Substitutions in a nanobody against UPF0235 protein E0L93_07075

The nanobody covered a surface formed by two helices and their neighbouring loops, where arginines flanked a patch of small and nonpolar residues. The target was the UPF0235 protein E0L93_07075 from Rubrobacteraceae, or possibly one domain of it. All structures were predicted, and every binding outcome was computed from them rather than measured.

Target sequence: MIEEGDGVRINLRVSPGAKRTEVKGLYGGDALKLSVAAPPVGGRANDEIRRFLARSAGVPVSRVEIVRGGSGRSKQVAIRGIGARAVREALGP

Starting nanobody: EVQLVESGGGLVQAGGSLRLSCVASGIILSESTNAWYRQPPGNERDWVATIRRKGTNYADSVKGRFTVSRDNAKNTLYLQMNSLEPEDTATYYCWDFDEDIWGQGTLVTVSS

Backbone model:
Amino acid sequence: MIEEGDGVRINLRVSPGAKRTEVKGLYGGDALKLSVAAPPVGGRANDEIRRFLARSAGVPVSRVEIVRGGSGRSKQVAIRGIGARAVREALGP
Amino acid sequence: EVQLVESGGGLVQAGGSLRLSCVASGIILSESTNAWYRQPPGNERDWVATIRRKGTNYADSVKGRFTVSRDNAKNTLYLQMNSLEPEDTATYYCWDFDEDIWGQGTLVTVSS
Repeated sequence: MIEEGDGVRINLRVSPGAKRTEVKGLYGGDALKLSVAAPPVGGRANDEIRRFLARSAGVPVSRVEIVRGGSGRSKQVAIRGIGARAVREALGP
Repeated sequence: EVQLVESGGGLVQAGGSLRLSCVASGIILSESTNAWYRQPPGNERDWVATIRRKGTNYADSVKGRFTVSRDNAKNTLYLQMNSLEPEDTATYYCWDFDEDIWGQGTLVTVSS
């Protein structure tokens, strides 16, 4: 994940349709592997991803945006107002 | 009705300490993610600290000086602020993720 402005960008590899939303580890060295408790339709997976990351980091959902890969399994997310170290601690292990 | 009420702000000299409290009603804090934010004059609300069941997390600017905690029996969130600096001057807000609700804020002024 990369520092950007007052926030961070995170590369994700997502598996929708899971029973639980949870971090599964790393994908390809740099991306965070995430199972998602939502179907891959109607933006529902994206909404669940945003809520999960916001809840973990302790920021309002409005500070979490999917900036690339809205319809795909490889996504990039931006989180405003929190640094990479703090996000890494919130999501690890 | 769901409500968060902050208290404990005031005027303190640099190097001093304050403890802020946030009493919740209508929700159970221990089941949610809670945070402290602060708004310096003329600026946006900045994240300060988060507490959830898994643990706590802090902004770099306050780590080592501030401690967030919860008293589940009193349904109260705390922020212990030590080694205060003039740059810590702000209105401090508590926030609950599940309800997306803020308290009214409590003003902290740190004089040099």

Residues are numbered sequentially along each chain, without an antibody numbering scheme. Each design was made from the template, meaning the best design so far, and its substitutions were carried forward only if it improved on that template.

1. A59D/W95V changed the binder's A59, which grazed target R85, and its CDR3 residue W95, which lay against the target loop G58, V59 and P60. With this pair present, the predicted hold on the target loosened greatly. No reliable binding arrangement emerged. Valine probably could not cover the loop as the broad indole ring had, although A59D may have contributed.

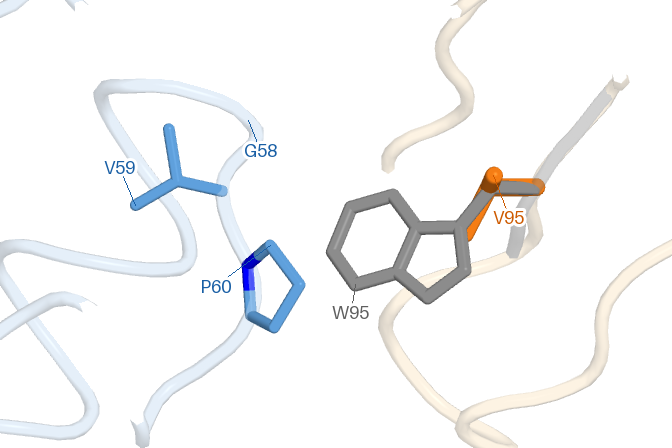
W95V is overlaid on the template's pose near target G58, V59 and P60, with the old side chain gray, the new one orange and target residues blue. The close-ups each come from a single predicted structure, whose polar contacts are dashed; the text follows the consensus of the predictions, so the two can differ.

2. F97Q/D98V altered adjacent CDR3 residues: F97 rested on target R51, A54, R55 and V61, and D98 formed a salt bridge with target R55. The prediction flagged a possible large loss of affinity. The nanobody could not be placed with confidence. An aromatic ring and a negative charge had gone together, and either loss could have been responsible.

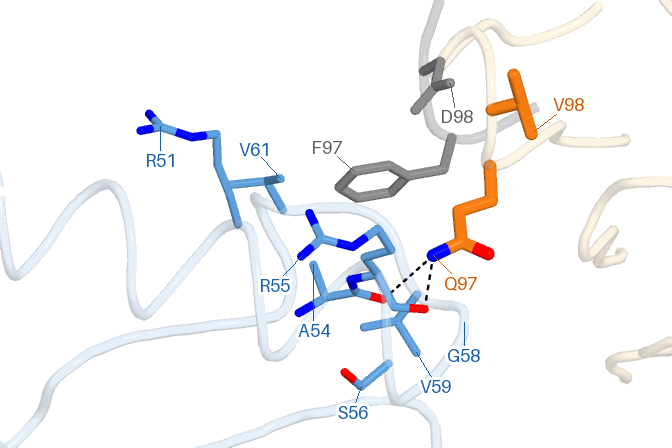
F97Q/D98V is shown with target residues including R51, A54, R55 and V61.

3. T50L replaced a CDR2 threonine that hydrogen-bonded to the backbone of target A57 and sat against target G58. The computed verdict was much worse binding. Leucine touched target A57 but could not make the hydrogen bond. Binder N57 shifted from target A86 to A90, and binder Y58 lost its backbone hydrogen bond to target R85. The larger side chain seemed to have disturbed the seating of CDR2.

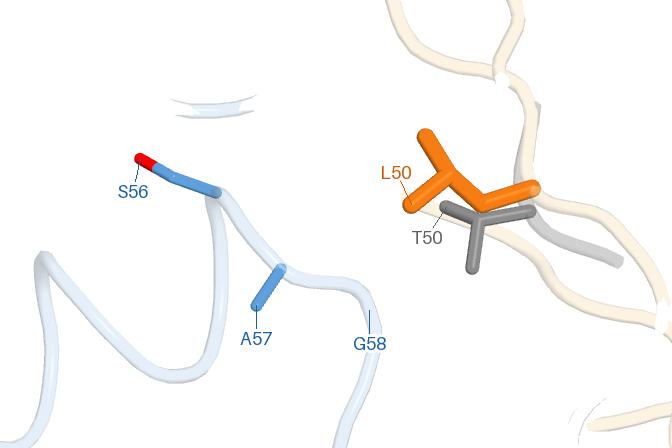
T50L is shown beside target S56, A57 and G58.

4. D98Y exchanged the CDR3 aspartate paired with target R55 for tyrosine. With it in place, the binder was predicted to fall far short of the template. Its position on the target became uncertain. As a lone substitution, it suggested that an aromatic ring was a poor replacement for a carboxylate beside this arginine.

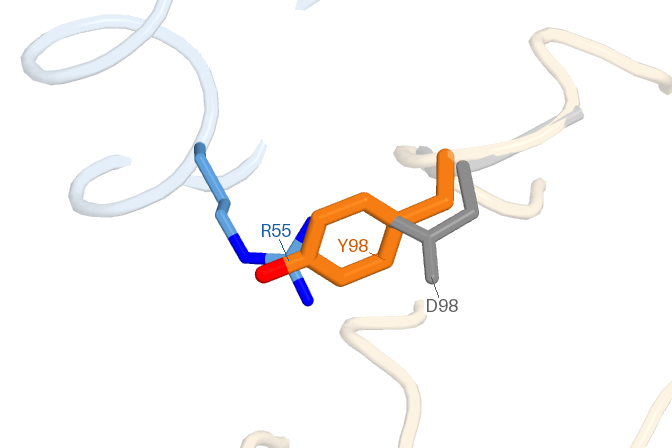
D98Y is overlaid on the template's pose near target R55.

5. T50I/F97A changed the binder threonine bonded to the backbone of target A57 and the phenylalanine lying on target R51, A54, R55 and V61. Compared with the template, it produced far looser predicted binding. There was no dependable complex to inspect. Isoleucine lacked the hydroxyl and alanine lacked the ring, so both were plausible causes.

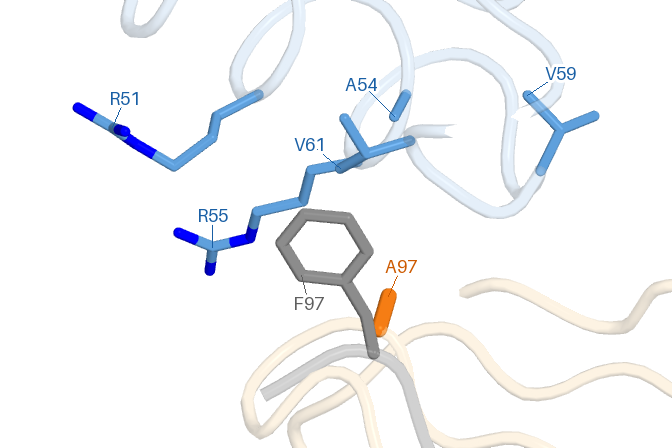
F97A is shown with target R51, A54, R55, V59 and V61.

6. T50R put arginine in place of the small CDR2 residue next to target A57 and G58. Given this substitution, the binder was expected to bind much worse. The model settled on no convincing placement. Together with leucine, this suggested that the site had little room for a longer side chain, and nearby target R55 may also have repelled the charge.

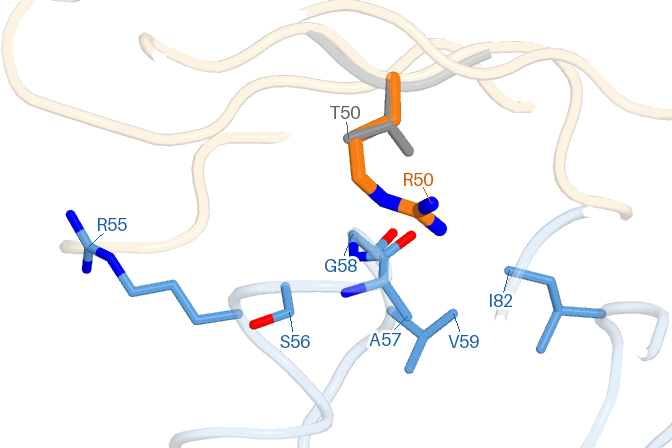
T50R is overlaid on the template's pose near target R55, S56, A57 and G58.

7. N57S/F97M altered CDR2 residue N57, which touched target A86 and hydrogen-bonded to its backbone, and CDR3 residue F97, on the patch around target A54. With both present, the modelled grip weakened sharply. The new contacts could not be established. Serine may have been too short, or flexible methionine a poor stand-in for a flat ring.

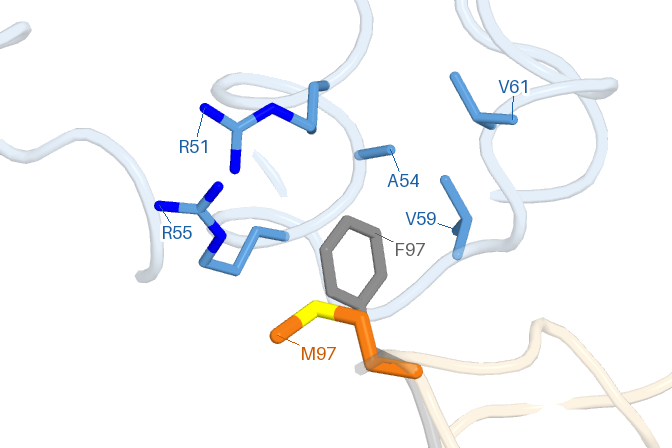
F97M is shown with target R51, A54, R55, V59 and V61.

8. S32Y/D98T changed CDR1 residue S32, which only brushed target R55, and binder D98, that arginine's salt-bridge partner. The calculation flagged a possible steep drop in affinity. No trustworthy arrangement was found. Losing the negative charge fitted the result of design 4, though the bulky tyrosine could also have interfered.

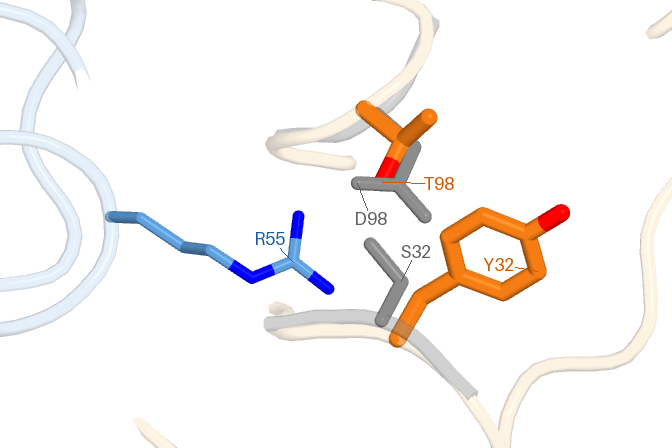
S32Y/D98T is overlaid on the template's pose near target R55.

9. E99R reversed the charge of a CDR3 residue with no consistent target contact. The predicted verdict on binding was far worse. The complex became ill-defined, and direct contacts did not explain why. Added positive charge near an arginine-rich surface, or an altered CDR3 shape, might have been the cause.

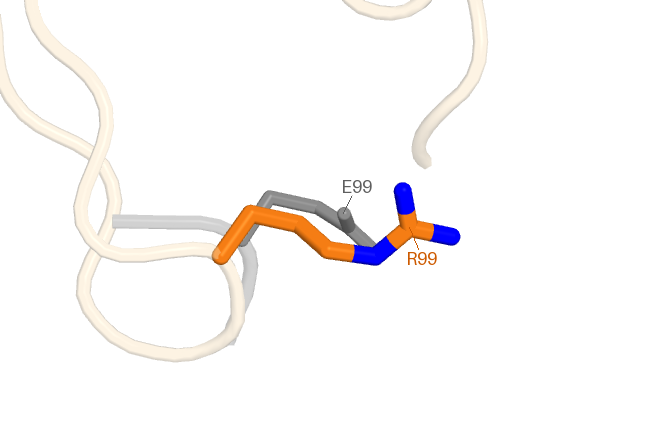
E99R is shown with no target residue close enough to draw.

10. E31R/D98E changed CDR1 residue E31, which made a backbone hydrogen bond to target R55, and binder D98, which paired with the same arginine. With these in place, the binder was predicted to outperform the template, and it became the new one. Binder R31 made no lasting contact, while E98 formed salt bridges with target R51 as well as R55. Glutamate's extra methylene plausibly extended the reach of the charge, but neither substitution was tested alone.

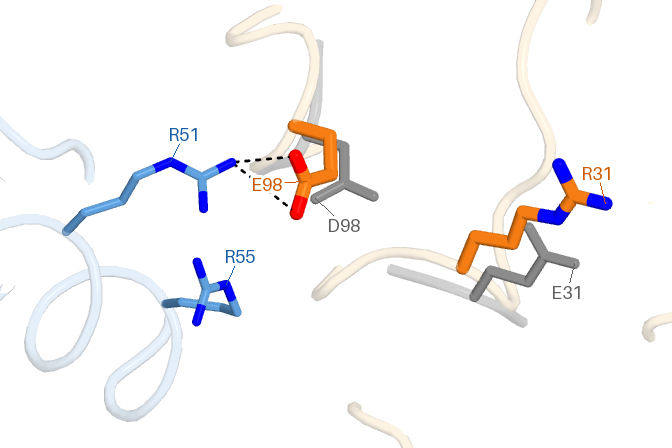
E31R/D98E is shown with target R51 and R55.

11. T33Q/W95L replaced CDR1 residue T33, which leaned on target R55 and hydrogen-bonded to its backbone, and binder W95, on the loop from target G58 to P60. Against the new template, the pair gave far looser computed binding. The nanobody had no well-defined position. Leucine, like valine, may have covered too little of the loop, or glutamine may have been too long.

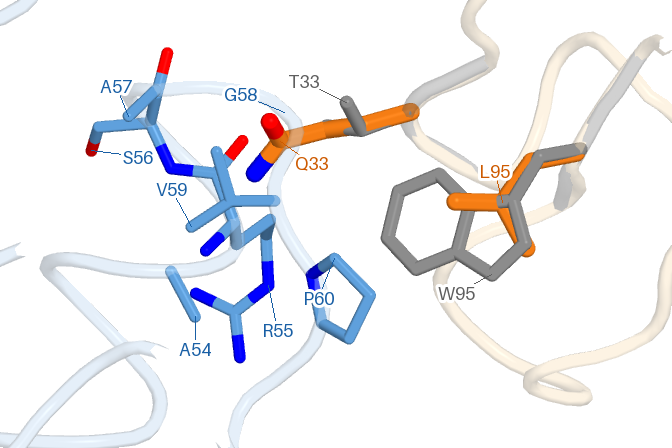
T33Q/W95L is overlaid on the template's pose beside target residues A54 to P60.

12. T50N/F97L changed the binder's threonine beside target A57 and its phenylalanine between target R51, A54, R55 and V61. Given this pair, the binder was expected to bind far less well. No credible complex resulted. Keeping position 50 polar and position 97 hydrophobic was not enough, which suggested that shape mattered at one or both.

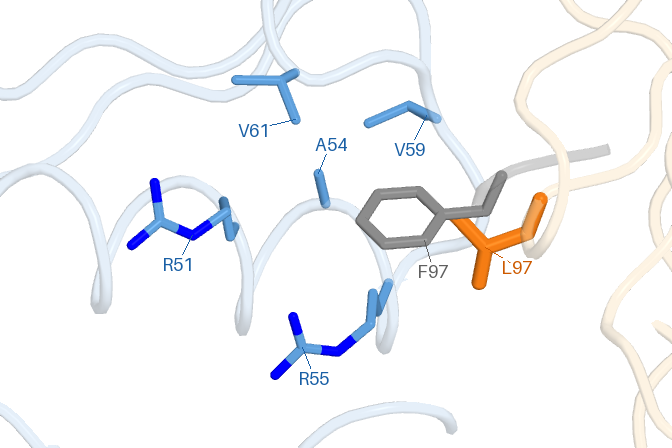
F97L is shown with target R51, A54, R55, V59 and V61.

13. D100Q neutralized a CDR3 aspartate that had no regular contact with the target. With it present, the predicted hold slackened greatly. The placement was unreliable, and no lost contact accounted for that. As with E99R, overall charge or loop shape may have been involved.

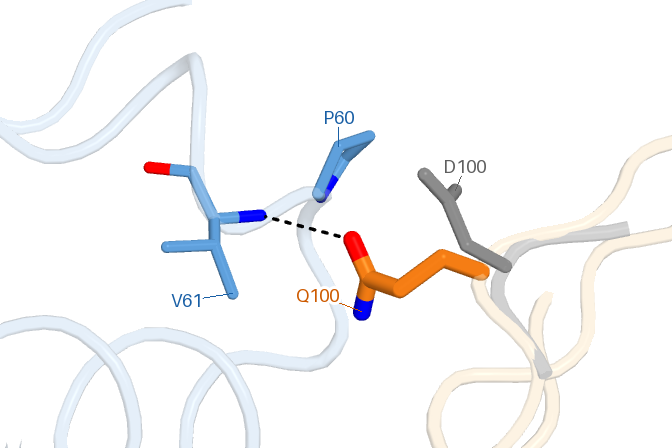
D100Q is shown near target P60 and V61.

14. Y58W/D100Y altered CDR2 residue Y58, which made a backbone hydrogen bond to target R85, and binder D100, which had no steady partner. The model flagged a possible major loss of affinity. It offered no secure arrangement. Design 13 suggested that removing the aspartate could have been enough, leaving the effect of tryptophan unknown.

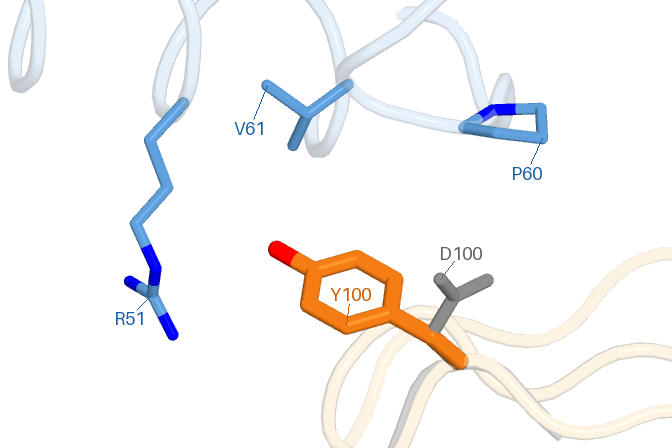
D100Y is overlaid on the template's pose near target R51, P60 and V61.

15. T33V/G55H changed binder T33, which touched target R55 and bonded to its backbone, and CDR2 residue G55, which had no stable contact. The computed verdict was roughly steady binding, so the template stayed. Valine kept the contact without the hydrogen bond, and histidine found no partner. Binder E44 gained a salt bridge with target R80. However, binder T50 lost its bond to target A57, and binder R52 lost contact with target S56 and sat near the like charge of target R55. Valine's resemblance to threonine in shape may have helped gains and losses to balance.

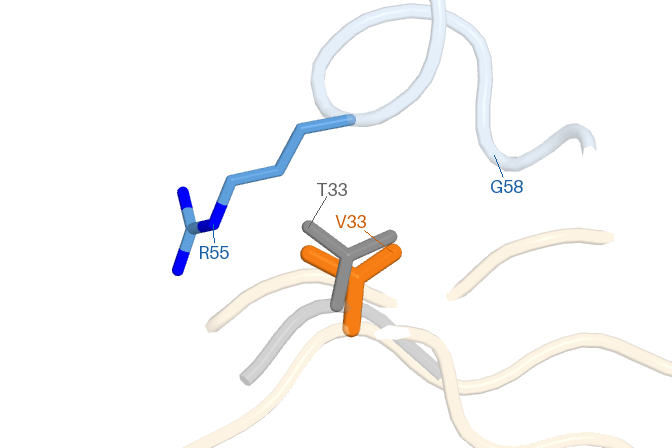
T33V is shown beside target R55 and G58.

16. N57I replaced the CDR2 asparagine that touched target A86 and hydrogen-bonded to its backbone. With it in place, the binder was predicted to surpass the template, and the substitution was kept. Isoleucine nestled against target A57, E89 and A90. Binder T50 also gained packing against target A57, while binder R52 stopped resting on target S56. Covering the alanines and the aliphatic part of the glutamate apparently outweighed the lost hydrogen bond.

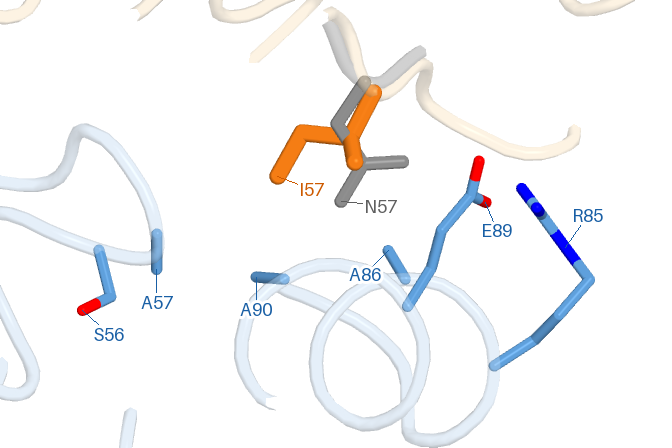
N57I is shown with target residues including A57, A86, E89 and A90.

The best design carried E31R/N57I/D98E. It was predicted to bind far better than the starting nanobody, with a confidently modelled interface.

Final nanobody: EVQLVESGGGLVQAGGSLRLSCVASGIILSRSTNAWYRQPPGNERDWVATIRRKGTIYADSVKGRFTVSRDNAKNTLYLQMNSLEPEDTATYYCWDFEEDIWGQGTLVTVSS

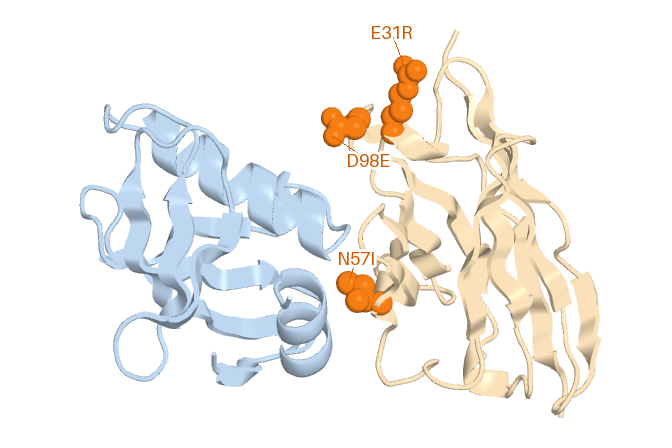
The whole final complex is shown with the target pale blue, the binder pale orange and the side chains that differ from the start as orange spheres.

For this target, the predictions favored an acid at binder position 98, with glutamate reaching both target R51 and R55, and a branched hydrophobic residue at 57, against target A57, E89 and A90. They favored small, hydroxyl-bearing T50 beside the target backbone. Aromatic W95 over the target's G58 to P60 loop and F97 near target A54 also appeared worth keeping, although neither was changed alone. Binder position 33 accepted threonine or, alongside G55H, the similarly shaped valine.

Framework contacts completed the modelled interface but were never varied: binder W47 lay on target I82 and A86, and binder E44, D60 and K63 paired with target R80, R85 and E89, respectively. The predictions argued against enlarging binder position 50, shrinking the CDR3 aromatics, or removing the negative charges at 98 to 100, even those with no steady partner on the target.